The target is a PadR family transcriptional regulator from Bradyrhizobium.

Target sequence: MTDSANQIQLKKGALELCVLALLARRESYAYEIASTLAAGVGMSEGTIYPLMRRMQDDGLVDTRLAESSSGPPRKYYRLTPAGRSAFAAQKREWRSFTDAVDQLLGDR

Starting binder sequence: MSNLSPRERRRMRREMRRLLRRLLRRYGVSLADVRRSARSKDPEDRDLYYVLREDVKDEYERLYGEISDEDAAEVFAEVLR

Predicted structure:
């Protein structure tokens, strides 16, 4: 079964923030990011690679290529200073938004 | 949707091959690396293939306009053969 229209919109609004959060902890490559997010918010190959390209174009991440001893090289992403600022801002906005929604839902 | 004419498809294949060769040089990886990645049964090893597929598609689109994910994937696969 596919996600509902509501689930798709909620996930899209959080995906960049989730990627920023993971990269704030350490650099990573796209497959690893997608695998980590699959269990929580849902992420696919068709979503992660375009997202990472867009974040790179927006100046939020930069990249390096790393050799692998047992497989093909991998493209690692890390936050730029603009990416760290975006993470901080988006995190604040998300918490403010979710607090407001929770109050309306009667959870707080 | 796959709506490419034969002429458009030939142009896309030619240009994607050119863009791929440039990206391979920039990244310092070989065509064999990308082919191995594309054929790998290990999903982690397929990362290089998907990175280059997206980079080639994006650079192509900057020159020639938006193309469907299906067309890009099909033509990129042809380039890798």
């Amino acid at each position: 079964m596919t996600d509902s229209a509501n689930q798709i919109q909620l996930k899209k609004g959080a995906l960049e923030l989730c990627v920023l959060a993971l990269l704030a902890r350490r650099e990573s490559y796209a497959y690893e990011i997608a695998s980590t997010l699959a269990a929580g918010v849902g992420m696919s190959e068709g979503t992660i690679y375009p997202l990472m390209r867009r974040m790179q174009d927006d100046g939020l991440v930069d990249t390096r290529l790393a050799e692998s001893s047992s497989g093909p090289p991998r493209k690692y992403y890390r936050l730029t200073p603009a990416g760290r600022s975006a993470f901080a801002a988006q995190k604040r906005e998300w918490r403010s938004f979710t607090d407001a929604v929770d109050q309306l839902l009667g959870d707080r | 949707m796959s709506n490419l004419s034969p002429r458009e498809r030939r142009r896309m294949r030619r240009e994607m091959r050119r863009l791929l060769r440039r990206l391979l040089r920039r990244y310092g990886v070989s065509l064999a690396d990308v082919r191995r990645s594309a054929r790998s049964k290990d999903p982690e090893d397929r990362d290089l293939y998907y990175v280059l597929r997206e980079d080639v598609k994006d650079e192509y689109e900057r020159l020639y306009g938006e193309i469907s994910d299906e067309d890009a994937a099909e033509v990129f696969a042809e380039v890798l053969r």

All structures and binding effects described here were computed and would need confirmation by experiment.

The first trial made the loop mutation V29L in the starting binder, where valine lay against target P73. On this prediction, V29L would make binding stronger. Leucine kept that contact and also reached target L65, probably adding hydrophobic burial. Elsewhere, binder E44 settled against target R74, while binder D33 left target P73. This variant became the template, the best design so far and the basis for the next comparison.

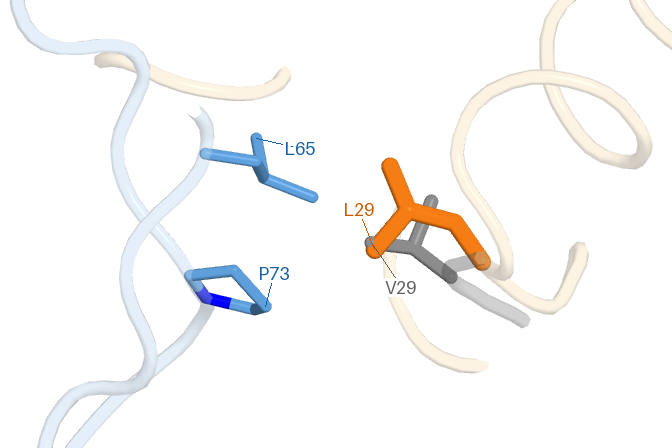
V29L beside target L65 and P73, with the old side chain in gray, the new one in orange and target residues in blue. In every panel, a dashed line is a polar contact in that particular model; a bond that most other predictions lack is treated as absent in the text.

The second trial introduced D47P in binder helix 3. The aspartate had rested against target Y31 and Y49, hydrogen bonding to Y49 and to the backbone of Y31. The predicted outcome, relative to the template, was a large loss of binding. The variant could not be placed reliably on the target and was dropped. Proline lacks the carboxylate and tends to distort helices, and either could have been responsible.

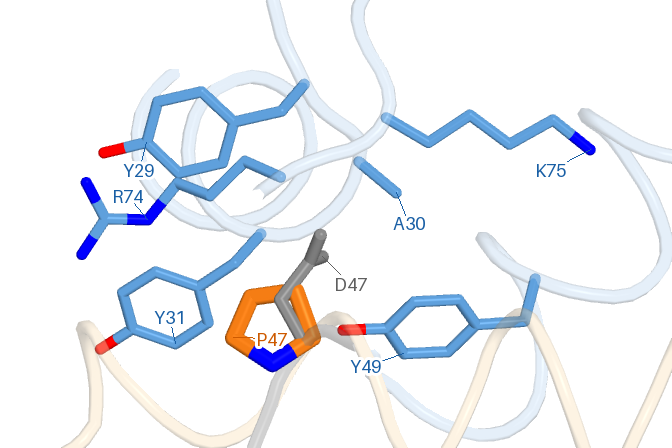
D47P laid onto the template's pose, near target Y31 and Y49.

In the third trial, R62L replaced a helix 3 arginine that formed a salt bridge with target D57 but sat near the like charge of target R53. The modelled change was affinity-neutral, and R62 stayed. Leucine made no lasting contact with the target, so the lost attraction and the relieved repulsion may have cancelled.

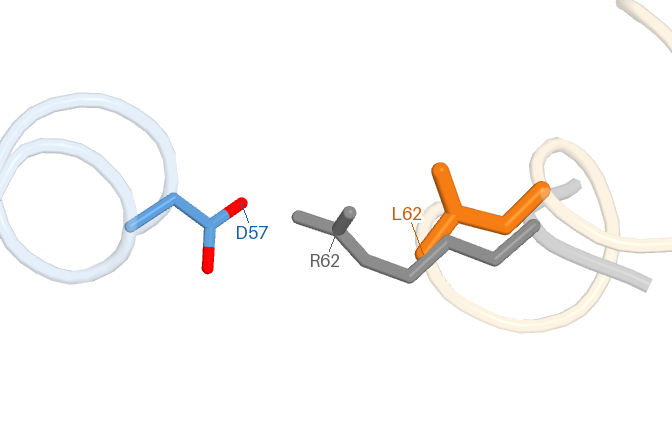
R62L shown with target D57.

The fourth trial tested D58S, also in helix 3. This aspartate lay against target R53 in a salt bridge, close to the negative charge of target D57. The prediction was for stronger binding, and D58S entered the template. Serine still touched R53, and binder E59 took over the salt bridge. The likely benefit was that repulsion from D57 disappeared while R53 remained paired.

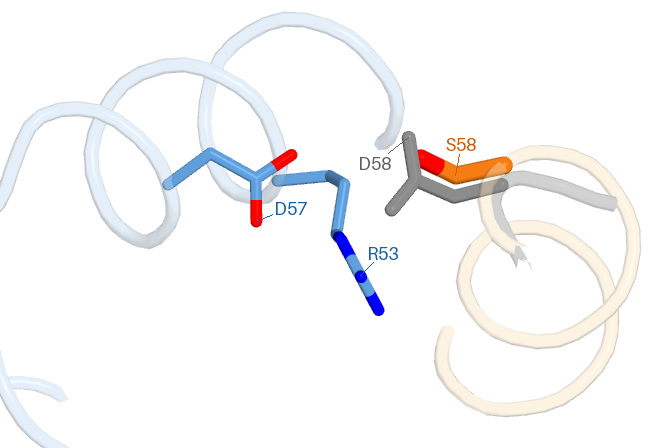
D58S with target R53 and D57.

The fifth trial combined E44Y and D45T early in helix 3. Binder E44 had touched target Y29, Y31 and R74, hydrogen bonding to Y29, and binder D45 had touched target P72. Each formed a salt bridge with R74. The computed outcome was a loss, and neither mutation was kept. The new residues touched the same neighbors, and tyrosine made a backbone hydrogen bond with R74, but the salt bridges and the Y29 hydrogen bond were gone. Removing negative charge near R74 plausibly hurt, although the mutations were not tested separately.

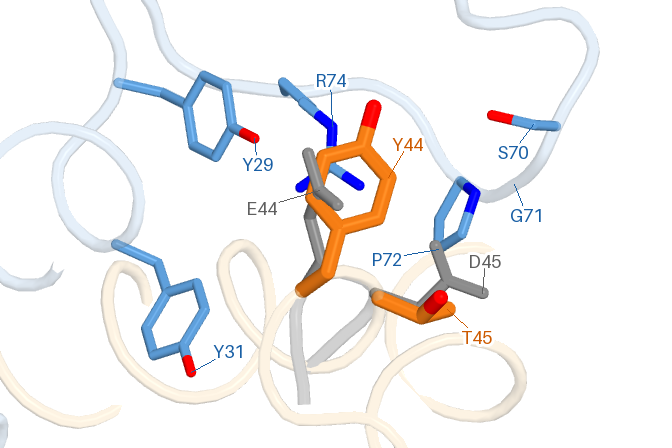
E44Y and D45T with target Y29, Y31, P72 and R74.

The sixth trial paired E44Q, at the same glutamate beside target R74, with E54D, which shortened a helix 3 side chain lying across target Y49, P50 and R53. Together they were predicted to be affinity-neutral, leaving the template unchanged. Glutamine kept the hydrogen bond to target Y29 but lost R74, while aspartate gained a salt bridge to R53. Binder D55 lost its own bridge to R53, and binder V51 left target K75. These gains and losses may have balanced.

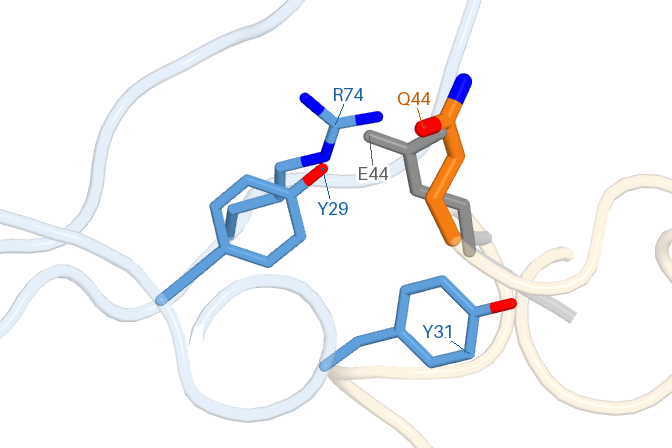
E44Q with target Y29, Y31 and R74.

The seventh trial made S58E, replacing the binder serine that touched target R53. According to the prediction, this would weaken binding, so serine was retained. Glutamate also touched R53 but returned a negative charge to the neighborhood of target D57. Both acidic residues had now fared worse than serine here, supporting repulsion as the explanation.

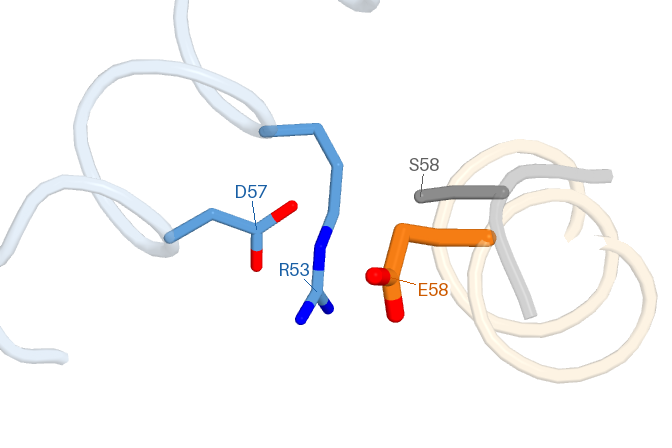
S58E beside target R53 and D57.

In the eighth trial, R36A trimmed a helix 2 arginine that leaned on target P72. Against the template, the computed result was a wash, and the mutation was set aside. Alanine had no persistent target contact, while binder S58 gained a hydrogen bond to target D57. The arginine's contact apparently mattered little, or its loss was offset.

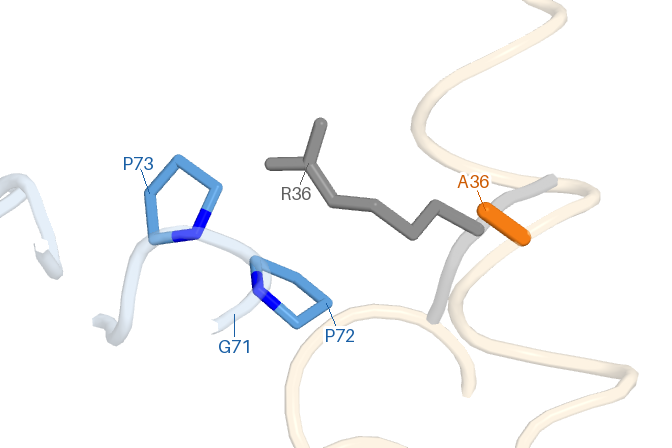
R36A with target G71, P72 and P73.

The ninth trial brought together P43A and Y50L in helix 3, where proline had touched target Y31 and tyrosine had touched target Y49. The pair was affinity-enhancing in the model, and both mutations were carried forward. Alanine stayed against Y31, and leucine met target E45 as well as Y49. Leucine may have fitted this helical surface better, or alanine may have eased the local backbone, but neither could be credited alone.

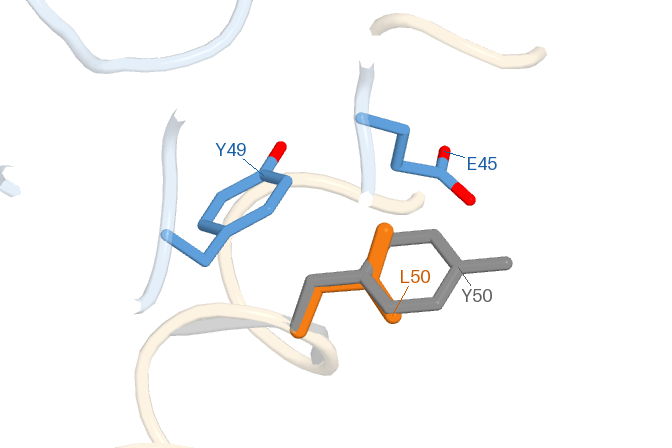
Y50L with target E45 and Y49.

The tenth trial tested E54L at the binder glutamate spanning target Y49, P50 and R53. On this prediction, binding would be weaker, and E54 stayed. Leucine kept Y49 and P50 but lost R53. Binder Y27 also lost its hydrogen bond to target K75, and binder L50 left target E45. Since aspartate had been tolerated here alongside E44Q, the position probably favored a negative charge near R53.

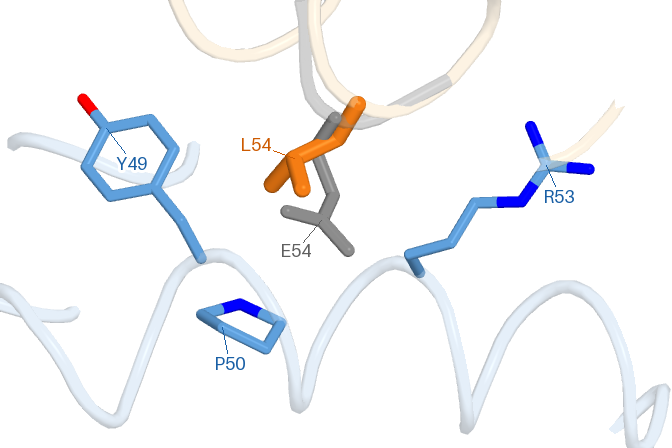
E54L with target Y49, P50 and R53.

The eleventh trial introduced Y27E in helix 1, where tyrosine rested on target L65 and hydrogen bonded to target K75. The predicted outcome was neither gain nor loss, and the template stood. Glutamate only grazed those strand residues. Binder D47 no longer nestled against target Y49, binder L50 left target E45, and binder E59 lost its bridge to target R53. The contacts did not explain why these losses cost so little.

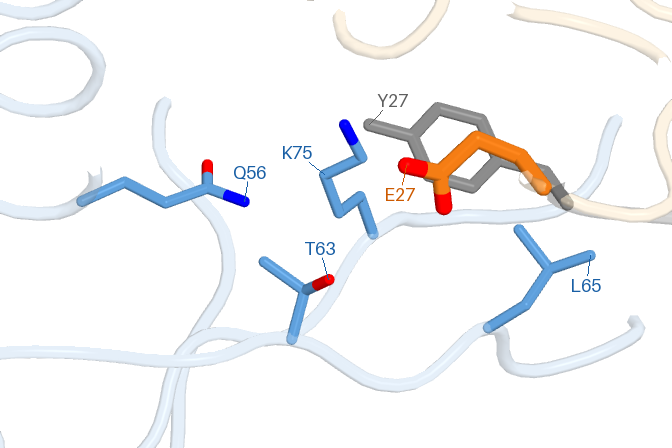
Y27E with target Q56, T63, L65 and K75.

The twelfth trial lengthened two binder aspartates through D33E and D55E. In the template, D33 of helix 2 touched target P73, and D55 of helix 3 formed salt bridges with target R53 and K75. The pair was computed to be strongly affinity-reducing and was discarded. No dependable bound arrangement emerged. Charge was conserved, so side-chain length was the likely problem, perhaps in the fit to R53 and K75, though D33E could also have contributed.

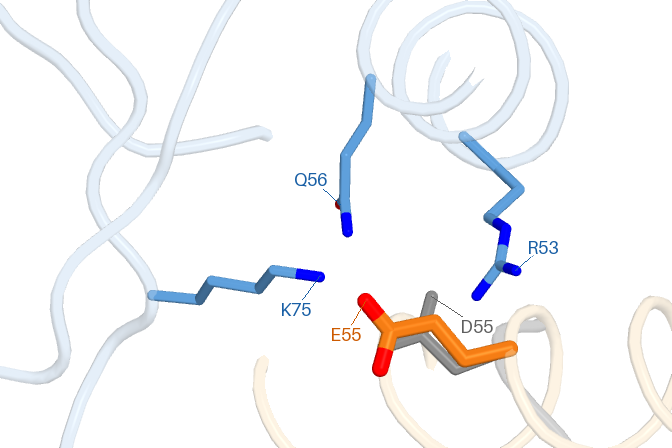
D55E laid onto the template's pose, near target R53, Q56 and K75.

In the thirteenth trial, L29P replaced the binder loop leucine lying against target L65 and P73. Predicted binding was essentially no different, and leucine remained. Proline kept only L65, and binder Y27 lost its contacts with target L65 and K75. Leucine and proline both reached L65 whereas valine had not, suggesting that this was the more useful contact for the loop.

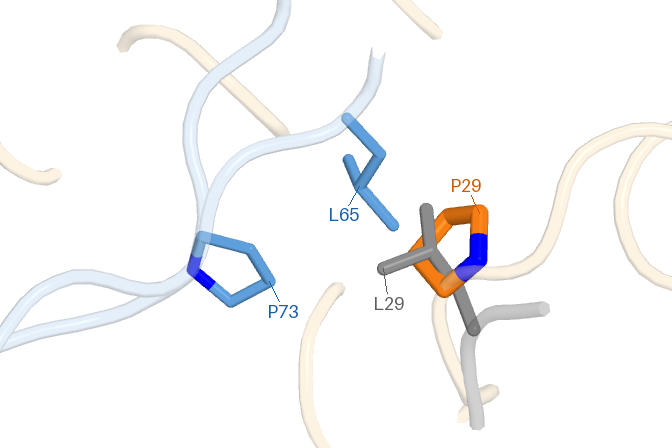
L29P beside target L65 and P73.

The fourteenth trial combined D47I and V51D in helix 3. Binder D47 had hydrogen bonded to target Y31 and Y49, and binder V51 had sat against target Y49 and K75. The modelled outcome was a loss, and the pair was rejected. Isoleucine touched Y31, Y49 and K75 without hydrogen bonding. The new aspartate hydrogen bonded to Y49 and formed salt bridges with target R53 and K75, and binder D42 paired with target R74. Binder Y27, however, lost its contacts, and binder L50 left target E45. The added polar contacts may have failed to replace those of D47, or burying a charge at position 51 may have carried its own cost.

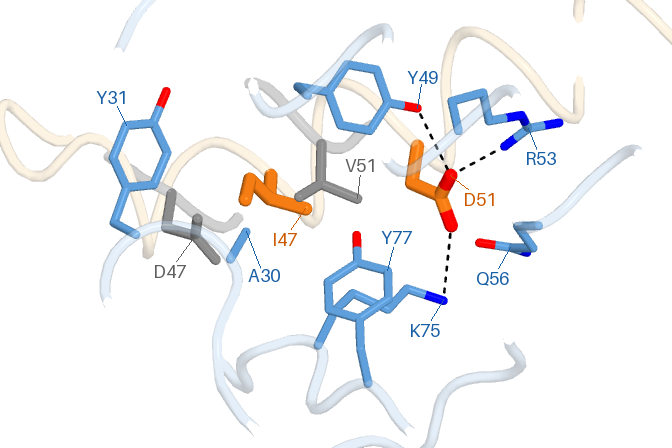
D47I and V51D with target Y31, Y49, R53 and K75.

The fifteenth trial made D55W at the binder aspartate bridging target R53 and K75. This was predicted to be an affinity-reducing change, and D55 was kept. Tryptophan lay against target R53 and Q56 and made a backbone hydrogen bond with R53. Binder Y27 lost its contacts, and binder D47 replaced binder E44 in resting against target Y29. A bulky neutral ring probably could not substitute for a compact carboxylate beside positive charges.

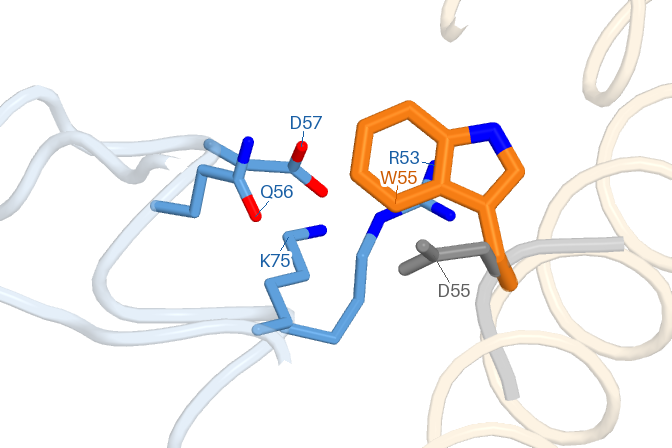
D55W with target R53, Q56, D57 and K75.

The sixteenth trial tested D47F, again at the binder aspartate that hydrogen bonded to target Y49 and the backbone of target Y31. On this prediction, D47F would make binding far weaker, and it was not adopted. The variant's placement was too uncertain for contacts to be assigned. Every variant lacking D47 had fared worse, consistent with a need for a small hydrogen bond acceptor here.

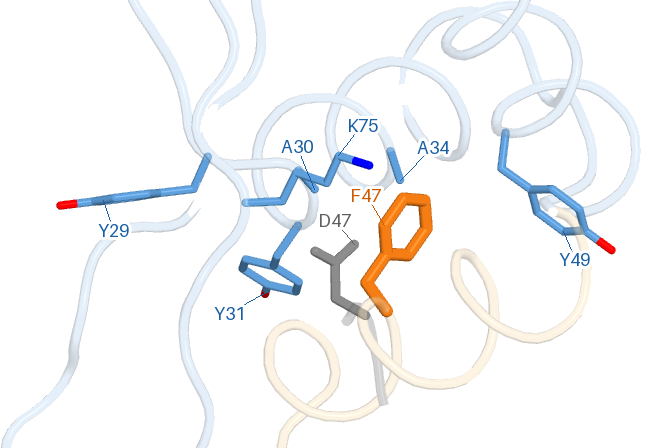
D47F laid onto the template's pose, near target Y29, Y31, Y49 and K75.

In the seventeenth trial, E59Y replaced the helix 3 glutamate that formed a salt bridge with target R53. The computed outcome was a wash, and E59 stayed. Tyrosine only brushed R53. The bridge may have been dispensable because binder E54 and D55 already supplied negative charge nearby.

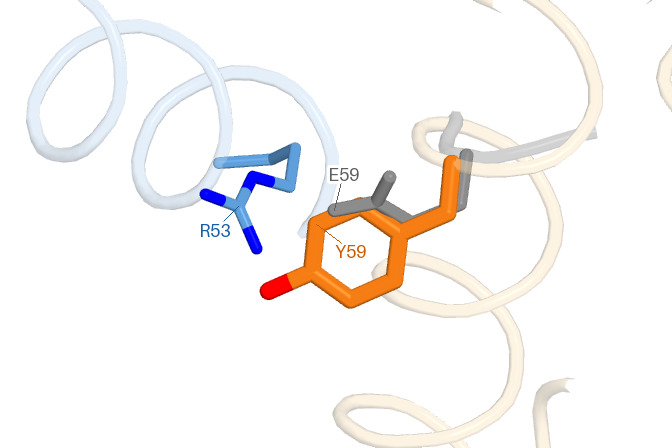
E59Y with target R53.

The best design overall was the template established in the ninth trial, carrying V29L, P43A, Y50L and D58S. It was predicted to bind far better than the starting binder, and its interface was modelled with confidence.

Final binder sequence: MSNLSPRERRRMRREMRRLLRRLLRRYGLSLADVRRSARSKDAEDRDLYLVLREDVKSEYERLYGEISDEDAAEVFAEVLR

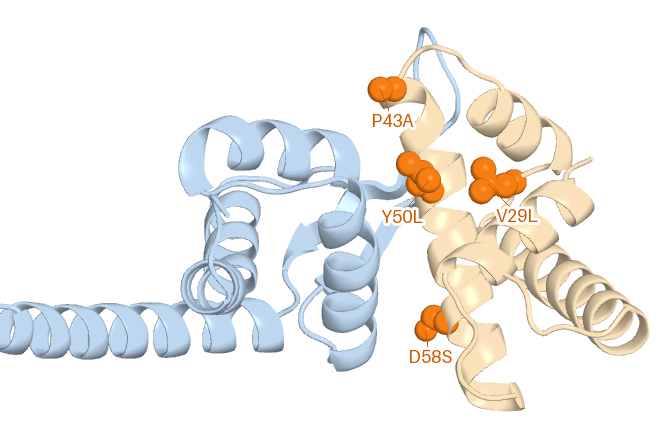
The whole final complex, with the target in pale blue, the binder in pale orange and side chains that differ from the start as orange spheres.

The predictions favored a binder whose helix 3 carried the interface through well-placed acidic side chains. The clearest preference was for binder D47, hydrogen bonded to target Y49 and the backbone of target Y31, followed by binder D55, paired with target R53 and K75. An acid at binder position 54 appeared useful, as did some negative charge at positions 44 and 45 near target R74. Binder position 58, close to target D57, did best with a small, neutral serine.

Around these polar contacts, the predictions favored a nonpolar residue at binder position 29 that reached target L65, and the binder pair A43 and L50 against target Y31, E45 and Y49. Binder positions 27, 36, 59 and 62 each tolerated the one replacement tried. The changes to avoid, on these predictions, were proline or large hydrophobic residues at binder position 47, leucine at 54, tryptophan at 55, an acid at 58, removal of both acids at 44 and 45, and lengthening of the aspartates at 33 and 55 together.